# Shaping a minibinder for DNA-binding protein HU 1

DNA-binding protein HU 1 is a small bacterial protein of a family that bends and compacts DNA. The binding site spans its N-terminal helices, a set of strands and a short C-terminal helix, with hydrophobic side chains lying among charged ones.

Target sequence: MTKAELIDEIRGAKGIDLTKKQTEQVVGAVFDAIREAIKRDQRFSYPGFGTFTVRTRKARKGRNPKNGQEITIPASNTVGFKPAPKLKNSLNG

The starting binder has 82 residues and three helices: GDDDEDPEEEAAEAAILKSLADDVVAKVKRKTGNTDEKIEKNVKKIAKYLIRKMKAAVKARGSGDEDAINKAMSDFISILQS

In silico complex, binder last:
Amino acid sequence: MTKAELIDEIRGAKGIDLTKKQTEQVVGAVFDAIREAIKRDQRFSYPGFGTFTVRTRKARKGRNPKNGQEITIPASNTVGFKPAPKLKNSLNG
Amino acid sequence: GDDDEDPEEEAAEAAILKSLADDVVAKVKRKTGNTDEKIEKNVKKIAKYLIRKMKAAVKARGSGDEDAINKAMSDFISILQS
């Protein structure tokens, strides 16, 4: 699915009365707001859906697969998603 | 799309949607200078729709494994950043 296809689906939804441009602007701003909430609060949670969180990965040792040399993989932060029980149960159903 | 009849969950969802909608309206105004009242009225609907699409993207992968769910979510979000 492309971004344009998603925008067209949203505009086809009942009760949406926006141009294609306006819809794109709103969609982009929704994800920007979620991203900023994750950065600010270290998480974003939505009932019945799940929680985006910041996960910290510790520095660790690894090996370069081409030459076998030991390398240090530095610590990093990533965003993880943990589904709410309701969503998780729907996948196992 | 589930019918959500839990009053506490509905109240929590409404609070999150309100806070998100206020941020979104401010962002659109800042980037475009446009304060069309239709945008404000439709923001919550679009946000709820996007949540449903993200749920559907996860369900379409058919996996309950956390790593697979994270990949499906990341793939969906990347569409919007392209």
């Amino acid at each position: 699915m492309t971004k344009a296809e998603l925008i067209d689906e949203i505009r086809g939804a009942k009760g949406i009365d926006l141009t294609k441009k306006q819809t794109e602007q709103v969609v982009g701003a929704v994800f920007d707001a979620i991203r900023e909430a994750i950065k600010r609060d270290q998480r974003f949670s939505y009932p019945g859906f799940g929680t985006f969180t910041v996960r910290t990965r510790k520095a660790r040792k690894g090996r370069n697969p081409k030459n076998g040399q030991e390398i240090t993989i530095p610590a990093s932060n990533t965003v993880g998603f943990k589904p709410a029980p309701k969503l998780k149960n729907s996948l196992n159903g | 799309g589930d019918d959500d009849e839990d009053p506490e969950e509905e109240a929590a969802e409404a609070a999150i949607l309100k806070s998100l909608a206020d941020d979104v309206v401010a962002k659109v105004k800042r980037k475009t200078g446009n304060t069309d009242e239709k945008i404000e009225k439709n923001v919550k609907k679009i946000a709820k729709y996007l949540i449903r699409k993200m749920k559907a993207a996860v369900k379409a992968r058919g996996s309950g494994d956390e790593d697979a769910i994270n990949k499906a979510m990341s793939d969906f979000i990347s569409i919007l950043q392209s």

All structures and effects on binding described here come from computation, not from experiment. Each variant is made from the working design, the best so far, and compared with it. Numbered positions always belong to the binder.

## 1. Positions 12 and 17

The swaps are A to W at position 12 and L to Y at position 17. The predicted effect is strongly negative. W12 gains contact with target P47, but Y17 only grazes target Y46, where leucine sat firmly. Binder D36 and I39 also lose target Q22, suggesting that the added bulk on helix 1 shifts the binder.

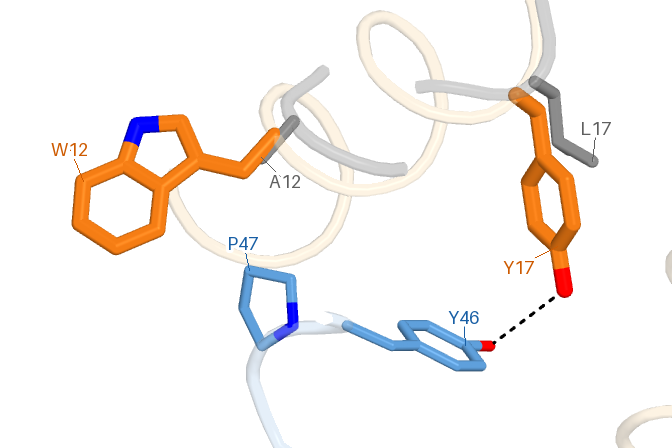
A to W at position 12 and L to Y at position 17 near target Y46 and P47, with old side chains gray, new ones orange and target residues blue. Here and below, any dashes link polar atoms that lie close in one sampled model; a bond that most other predictions lack is treated as absent in the text.

## 2. Positions 20, 42 and 46

Changing L to Q at position 20, N to R at position 42 and I to L at position 46 is expected to hurt binding badly. Originally, L20 meets target A33, N42 hydrogen-bonds to the backbone of target D17, and I46 rests against target I10 and V26. The variant cannot be placed reliably, so its contacts offer no explanation.

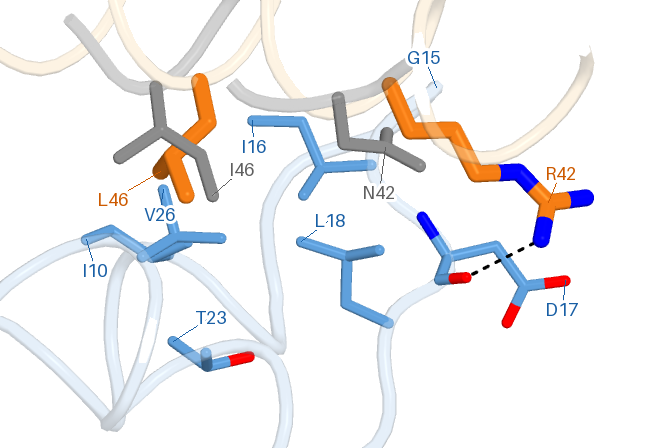
N to R at position 42 and I to L at position 46 near target I10, D17, L18 and V26.

## 3. Positions 45 and 79

With K to A at position 45 and I to E at position 79, predicted binding is essentially unchanged. A45 gives up a hydrogen bond to the backbone of target G15, and E79 loses isoleucine's hold on target T2 and K3. These contacts may be dispensable, or offset by a new salt bridge from binder E66 to target K88. Neither swap is kept.

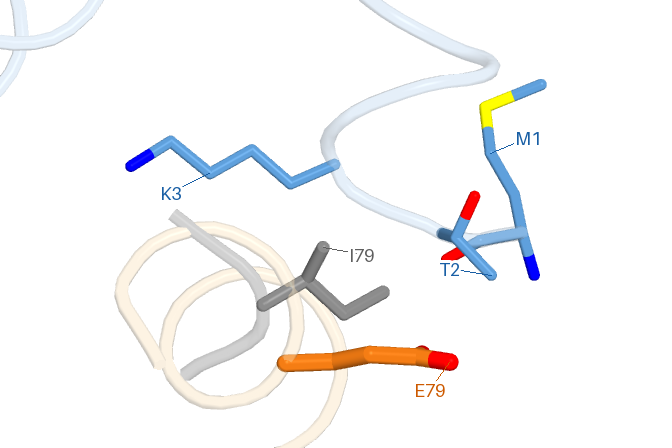
I to E at position 79 beside target M1, T2 and K3.

## 4. Positions 27, 28 and 51

This variant carries K to Q at position 27, V to I at position 28 and I to L at position 51. It ranks lower. Uncharged Q27 cannot keep the salt bridge to target E36, and L51 retains target Y46 but loses target F49. These losses plausibly outweigh I28's added contact with target A29.

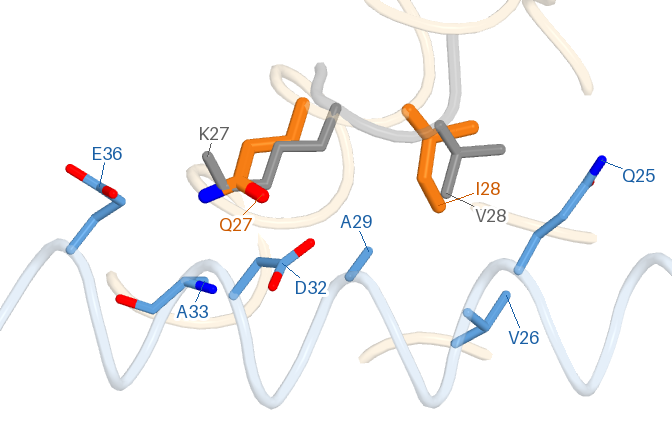
K to Q at position 27 and V to I at position 28 near target V26, A29, D32 and E36.

## 5. Positions 64 and 82

Swapping G to K at position 64 and S to E at position 82 is predicted to improve binding. Both original loop residues only brush the target. K64 now lies against target K88 and L91, probably using the hydrocarbon part of its long side chain, while E82 hydrogen-bonds to the backbone of target K3. Either could contribute, and both enter the working design.

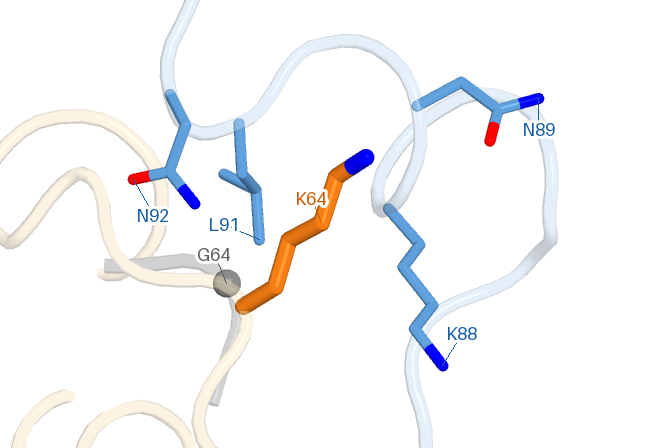
G to K at position 64 near target K88, L91 and N92.

## 6. Positions 50 and 51

For L to M at position 50 and I to L at position 51, the predicted effect is negative. Both helix 2 positions keep their partners: target V27 and V30 for the first, target Y46 and F49 for the second. However, binder M54 and I77 lose target F52, so a change of shape may disturb neighbouring packing even when hydrophobicity is preserved.

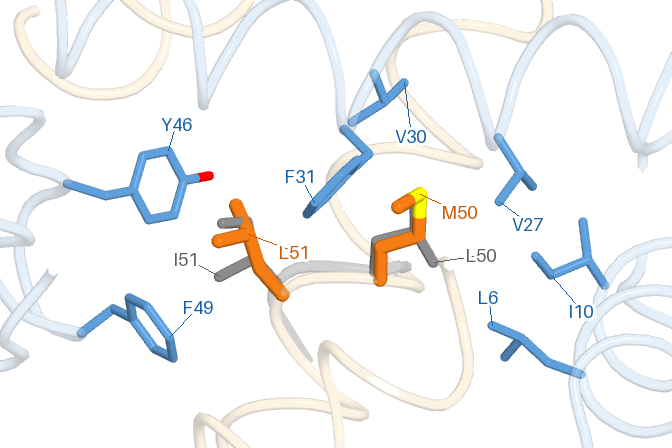
L to M at position 50 and I to L at position 51 among target V27, V30, Y46 and F49.

## 7. Positions 70 and 79

Combining N to K at position 70 with I to E at position 79 is expected to hurt binding. K70 loses asparagine's hydrogen bond to the backbone of target F81, while E79 trades packing for backbone hydrogen bonds with target M1 and K3. Since E79 appears in the neutral variant 3, position 70 is the likelier cause, although the backgrounds differ.

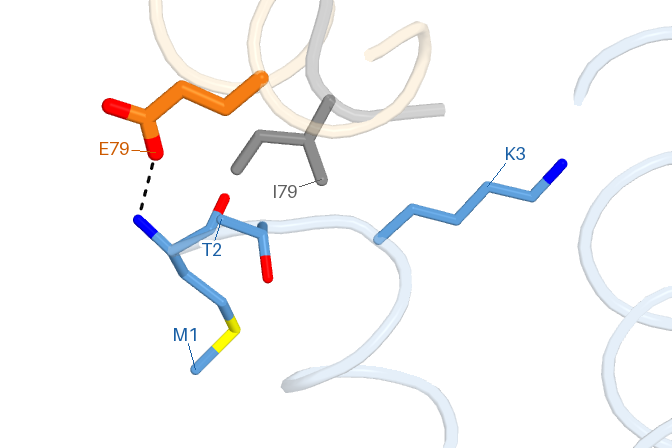
I to E at position 79 alongside target M1, T2 and K3.

## 8. Positions 47, 50, 59 and 80

Here the swaps are A to W at position 47, L to I at position 50, K to R at position 59 and L to M at position 80. The variant ranks higher.

Alanine at position 47 reaches only target V30, whereas the broad tryptophan ring also covers target A33, I34 and F44. I50 adds target I10 and F31, and flexible M80 extends from target F31 to I34 and F52. R59 gains a hydrogen bond to target S90. Fuller coverage of the hydrophobic surface is a reasonable explanation, though no swap is isolated. All four join the working design.

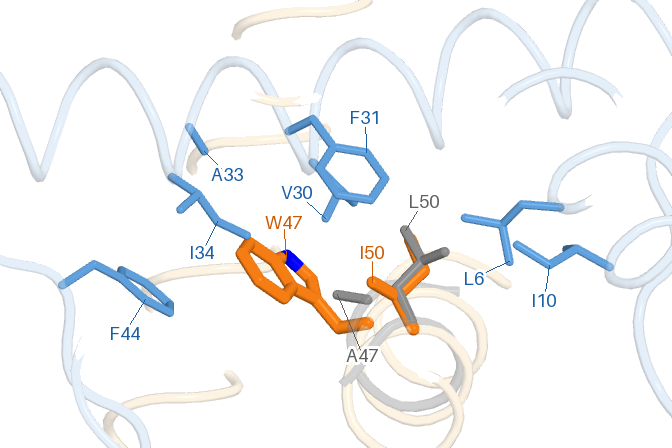
A to W at position 47 and L to I at position 50 near target I10, V30, F31, I34 and F44.

## 9. Positions 46, 66 and 73

Introducing I to W at position 46, E to W at position 66 and M to Y at position 73 is predicted to impair binding severely. No dependable arrangement of the complex emerges. I46 already contacts target I10 and V26, and M73 meets target F52 and F81, so large rings may crowd these places. W66 also cannot replace glutamate's salt bridge to target R55.

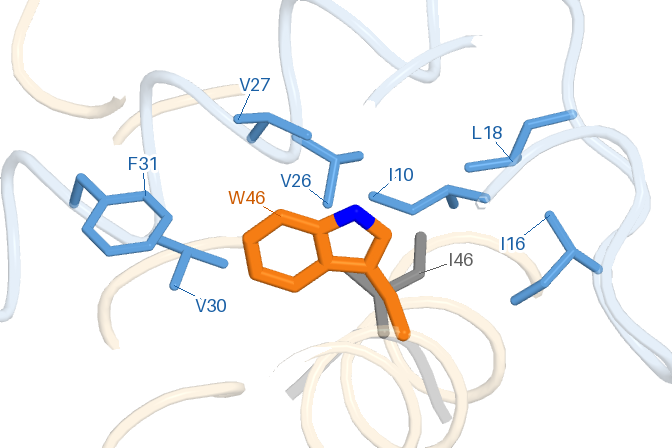
I to W at position 46 near target I10, L18, V26 and V30.

## 10. Positions 24, 62, 64 and 77

This variant has V to T at position 24, G to K at position 62, K to G at position 64 and I to F at position 77. The predicted effect is negative. The more polar T24 loses target V30, K62 loses the backbone hydrogen bond to target N92, and G64 only skims target K88 and L91. F77 reaches target F31 and I34 while leaving V79, apparently without making up the difference.

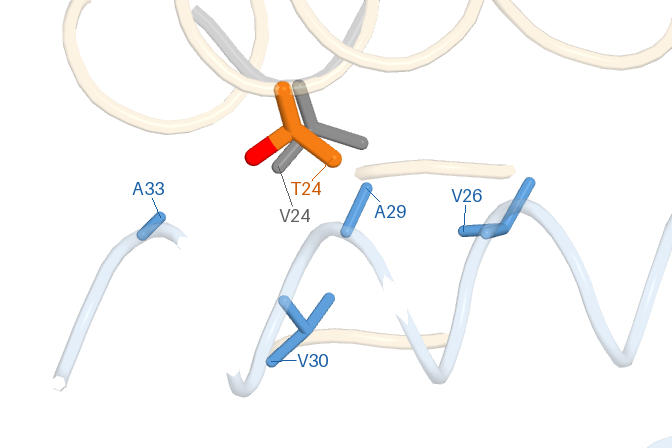
V to T at position 24 near target A29 and V30.

## 11. Positions 47, 62 and 80

Changing W to F at position 47, G to L at position 62 and M to R at position 80 is expected to hurt binding. The smaller F47 picks up target Y46 but loses A33 and F44. L62 exchanges the backbone bond to target N92 for contact with K88 and L91. R80 finds no lasting partner, as might be expected of a charge facing a hydrophobic patch.

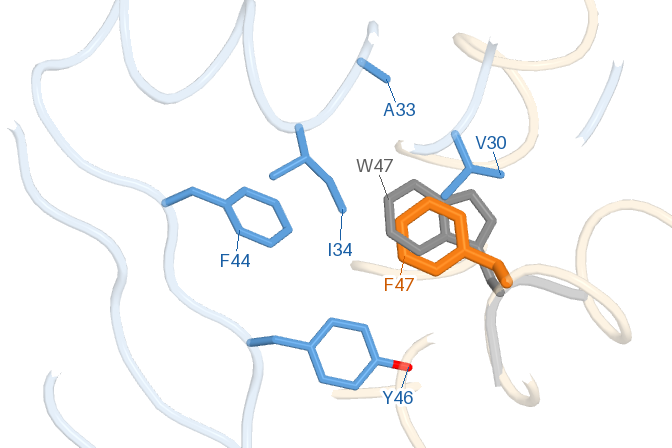
W to F at position 47 among target V30, I34, F44 and Y46.

## 12. Positions 38 and 66

The pair K to R at position 38 and E to D at position 66 leaves predicted binding about level. Both swaps preserve charge. R38 maintains the salt bridge to target D17, while the acid at position 66 switches from target R55 to K88. The working design stays as it is.

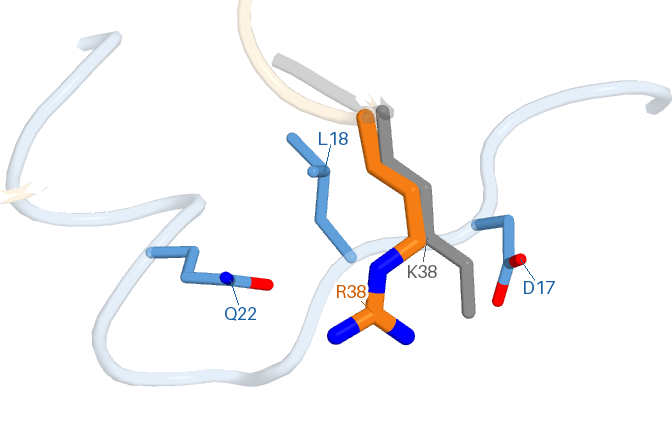
K to R at position 38 near target D17, L18 and Q22.

## 13. Positions 1, 58, 69 and 73

With G to Q at position 1, V to R at position 58, I to M at position 69 and M to I at position 73, the variant ranks far lower. Position 1 stays clear of the target. R58 hydrogen-bonds to target S90 but abandons L87 and L91. On helix 3, M69 loses target F81 and P83, and I73 trades target F52 for F49. Disrupting this hydrophobic cluster probably accounts for the drop.

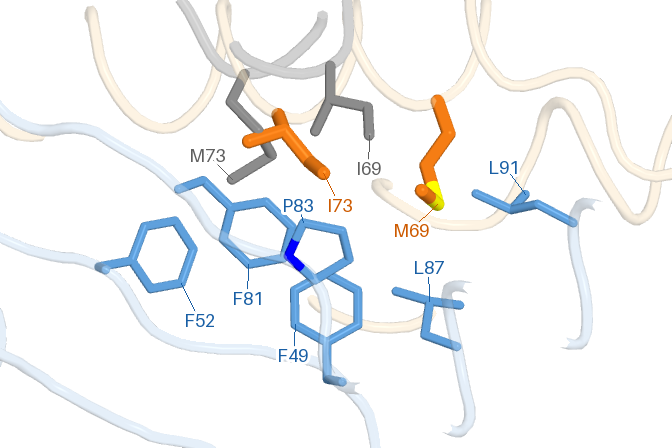
I to M at position 69 and M to I at position 73 near target F49, F52, F81, P83 and L91.

## 14. Positions 24, 27, 51 and 64

The swaps V to T at position 24, K to V at position 27, I to M at position 51 and K to G at position 64 are together predicted to impair binding. T24 and M51 keep their partners. Valine at position 27 loses the salt bridge to target E36, although binder R30 takes it up. G64 loses steady contact with the target's C-terminal end, a plausible cost given variants 5 and 10.

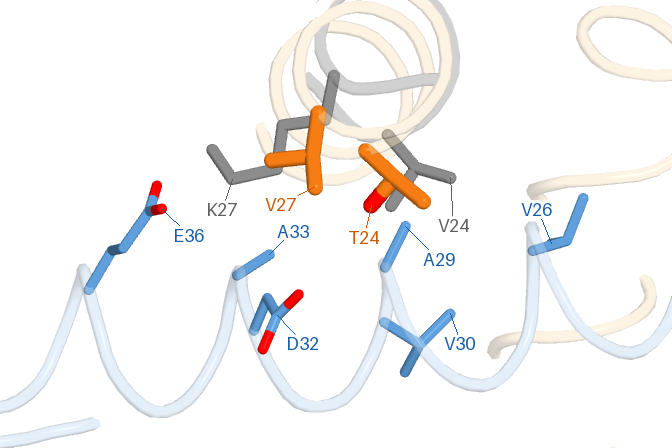
V to T at position 24 and K to V at position 27 near target A29, V30, D32 and E36.

## 15. Positions 76 and 80

For F to Y at position 76 and M to H at position 80, the predicted effect is negative. Y76 keeps target F31 but loses M1. H80 also keeps target F31, but moves from I34 and F52 toward K3 and G28. As with arginine in variant 11, a more polar side chain seems poorly suited to the patch that methionine covers.

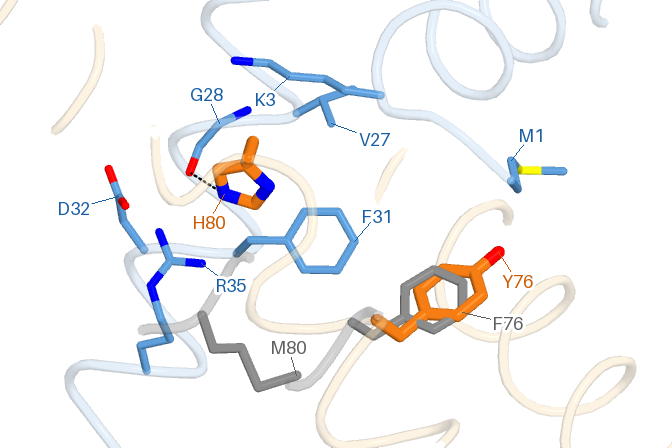
F to Y at position 76 and M to H at position 80 near target M1, K3, G28 and F31, with the old binder laid onto the new pose.

## 16. Positions 59 and 81

Swapping R to K at position 59 and Q to E at position 81 makes little predicted difference. K59 keeps target L87 but loses L91 and the hydrogen bond to S90. E81 gains hydrogen bonds to target T78 and the V79 backbone, where glutamine had no stable contact. The changes may cancel, or both may be minor. Neither is retained.

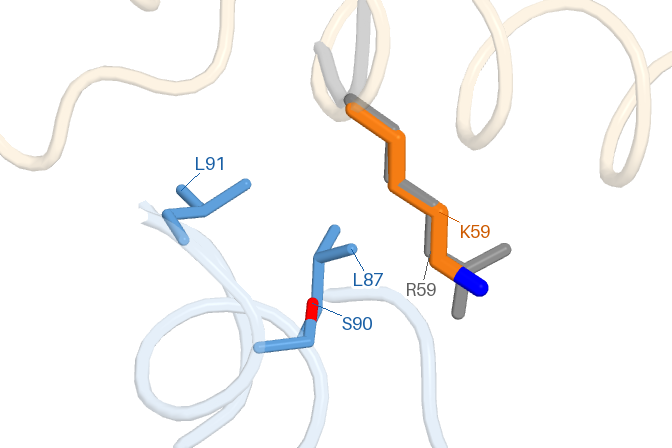
R to K at position 59 near target L87, S90 and L91.

## 17. Positions 38, 46 and 49

This variant combines K to R at position 38, I to V at position 46 and Y to F at position 49. It is expected to help binding. V46 and F49 keep their hydrophobic partners and both add target I16, although F49 gives up tyrosine's hydrogen bond to target E9. R38 loses the salt bridge to target D17. Slightly smaller side chains at positions 46 and 49 may let helix 2 settle more snugly, but the swaps are not separated. All three enter the working design.

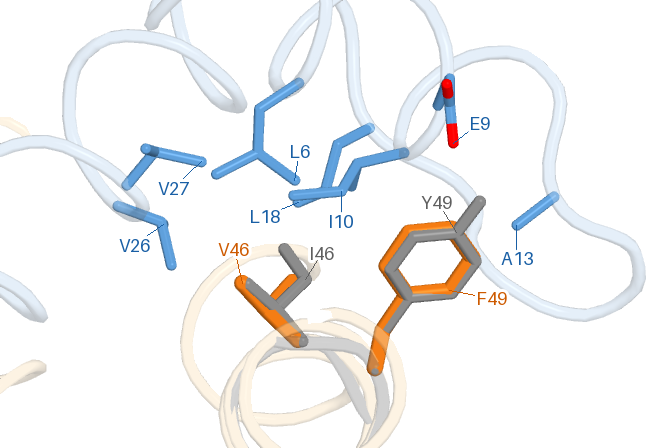
I to V at position 46 and Y to F at position 49 near target L6, E9, I10, A13 and V26.

## What the predictions favor

Variant 17, which also carries the swaps of variants 5 and 8, is the best overall. It ranks far above the start, and its interface is predicted with confidence.

Final sequence: GDDDEDPEEEAAEAAILKSLADDVVAKVKRKTGNTDERIEKNVKKVWKFIIRKMKAAVRARGSKDEDAINKAMSDFISIMQE

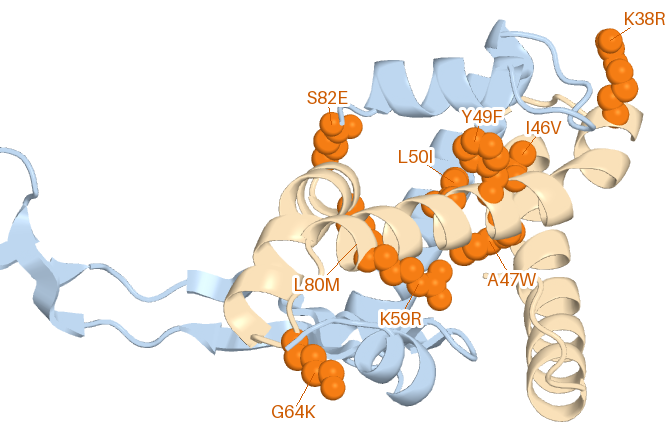
The whole final complex, with the target pale blue, the binder pale orange and side chains that differ from the start as orange spheres.

Because swaps come in groups, preferences at single positions remain inferences. The predictions favor a hydrophobic helix 2, with compact V46, phenylalanine at position 49 and isoleucines at positions 50 and 51. Large W47 suits the surface around target I34 and F44. Binder V58, I69, M73 and M80 provide nonpolar cover across target F31, F52, F81 and L91.

Around this core, the predictions favor binder K27 for target E36, N70 for the target F81 backbone, and G62 and K64 for the target's C-terminal end. They argue against large rings at positions 12, 17, 46 and 73, polar or charged side chains at positions 58 and 80, and assuming that one hydrophobic shape can stand in for another.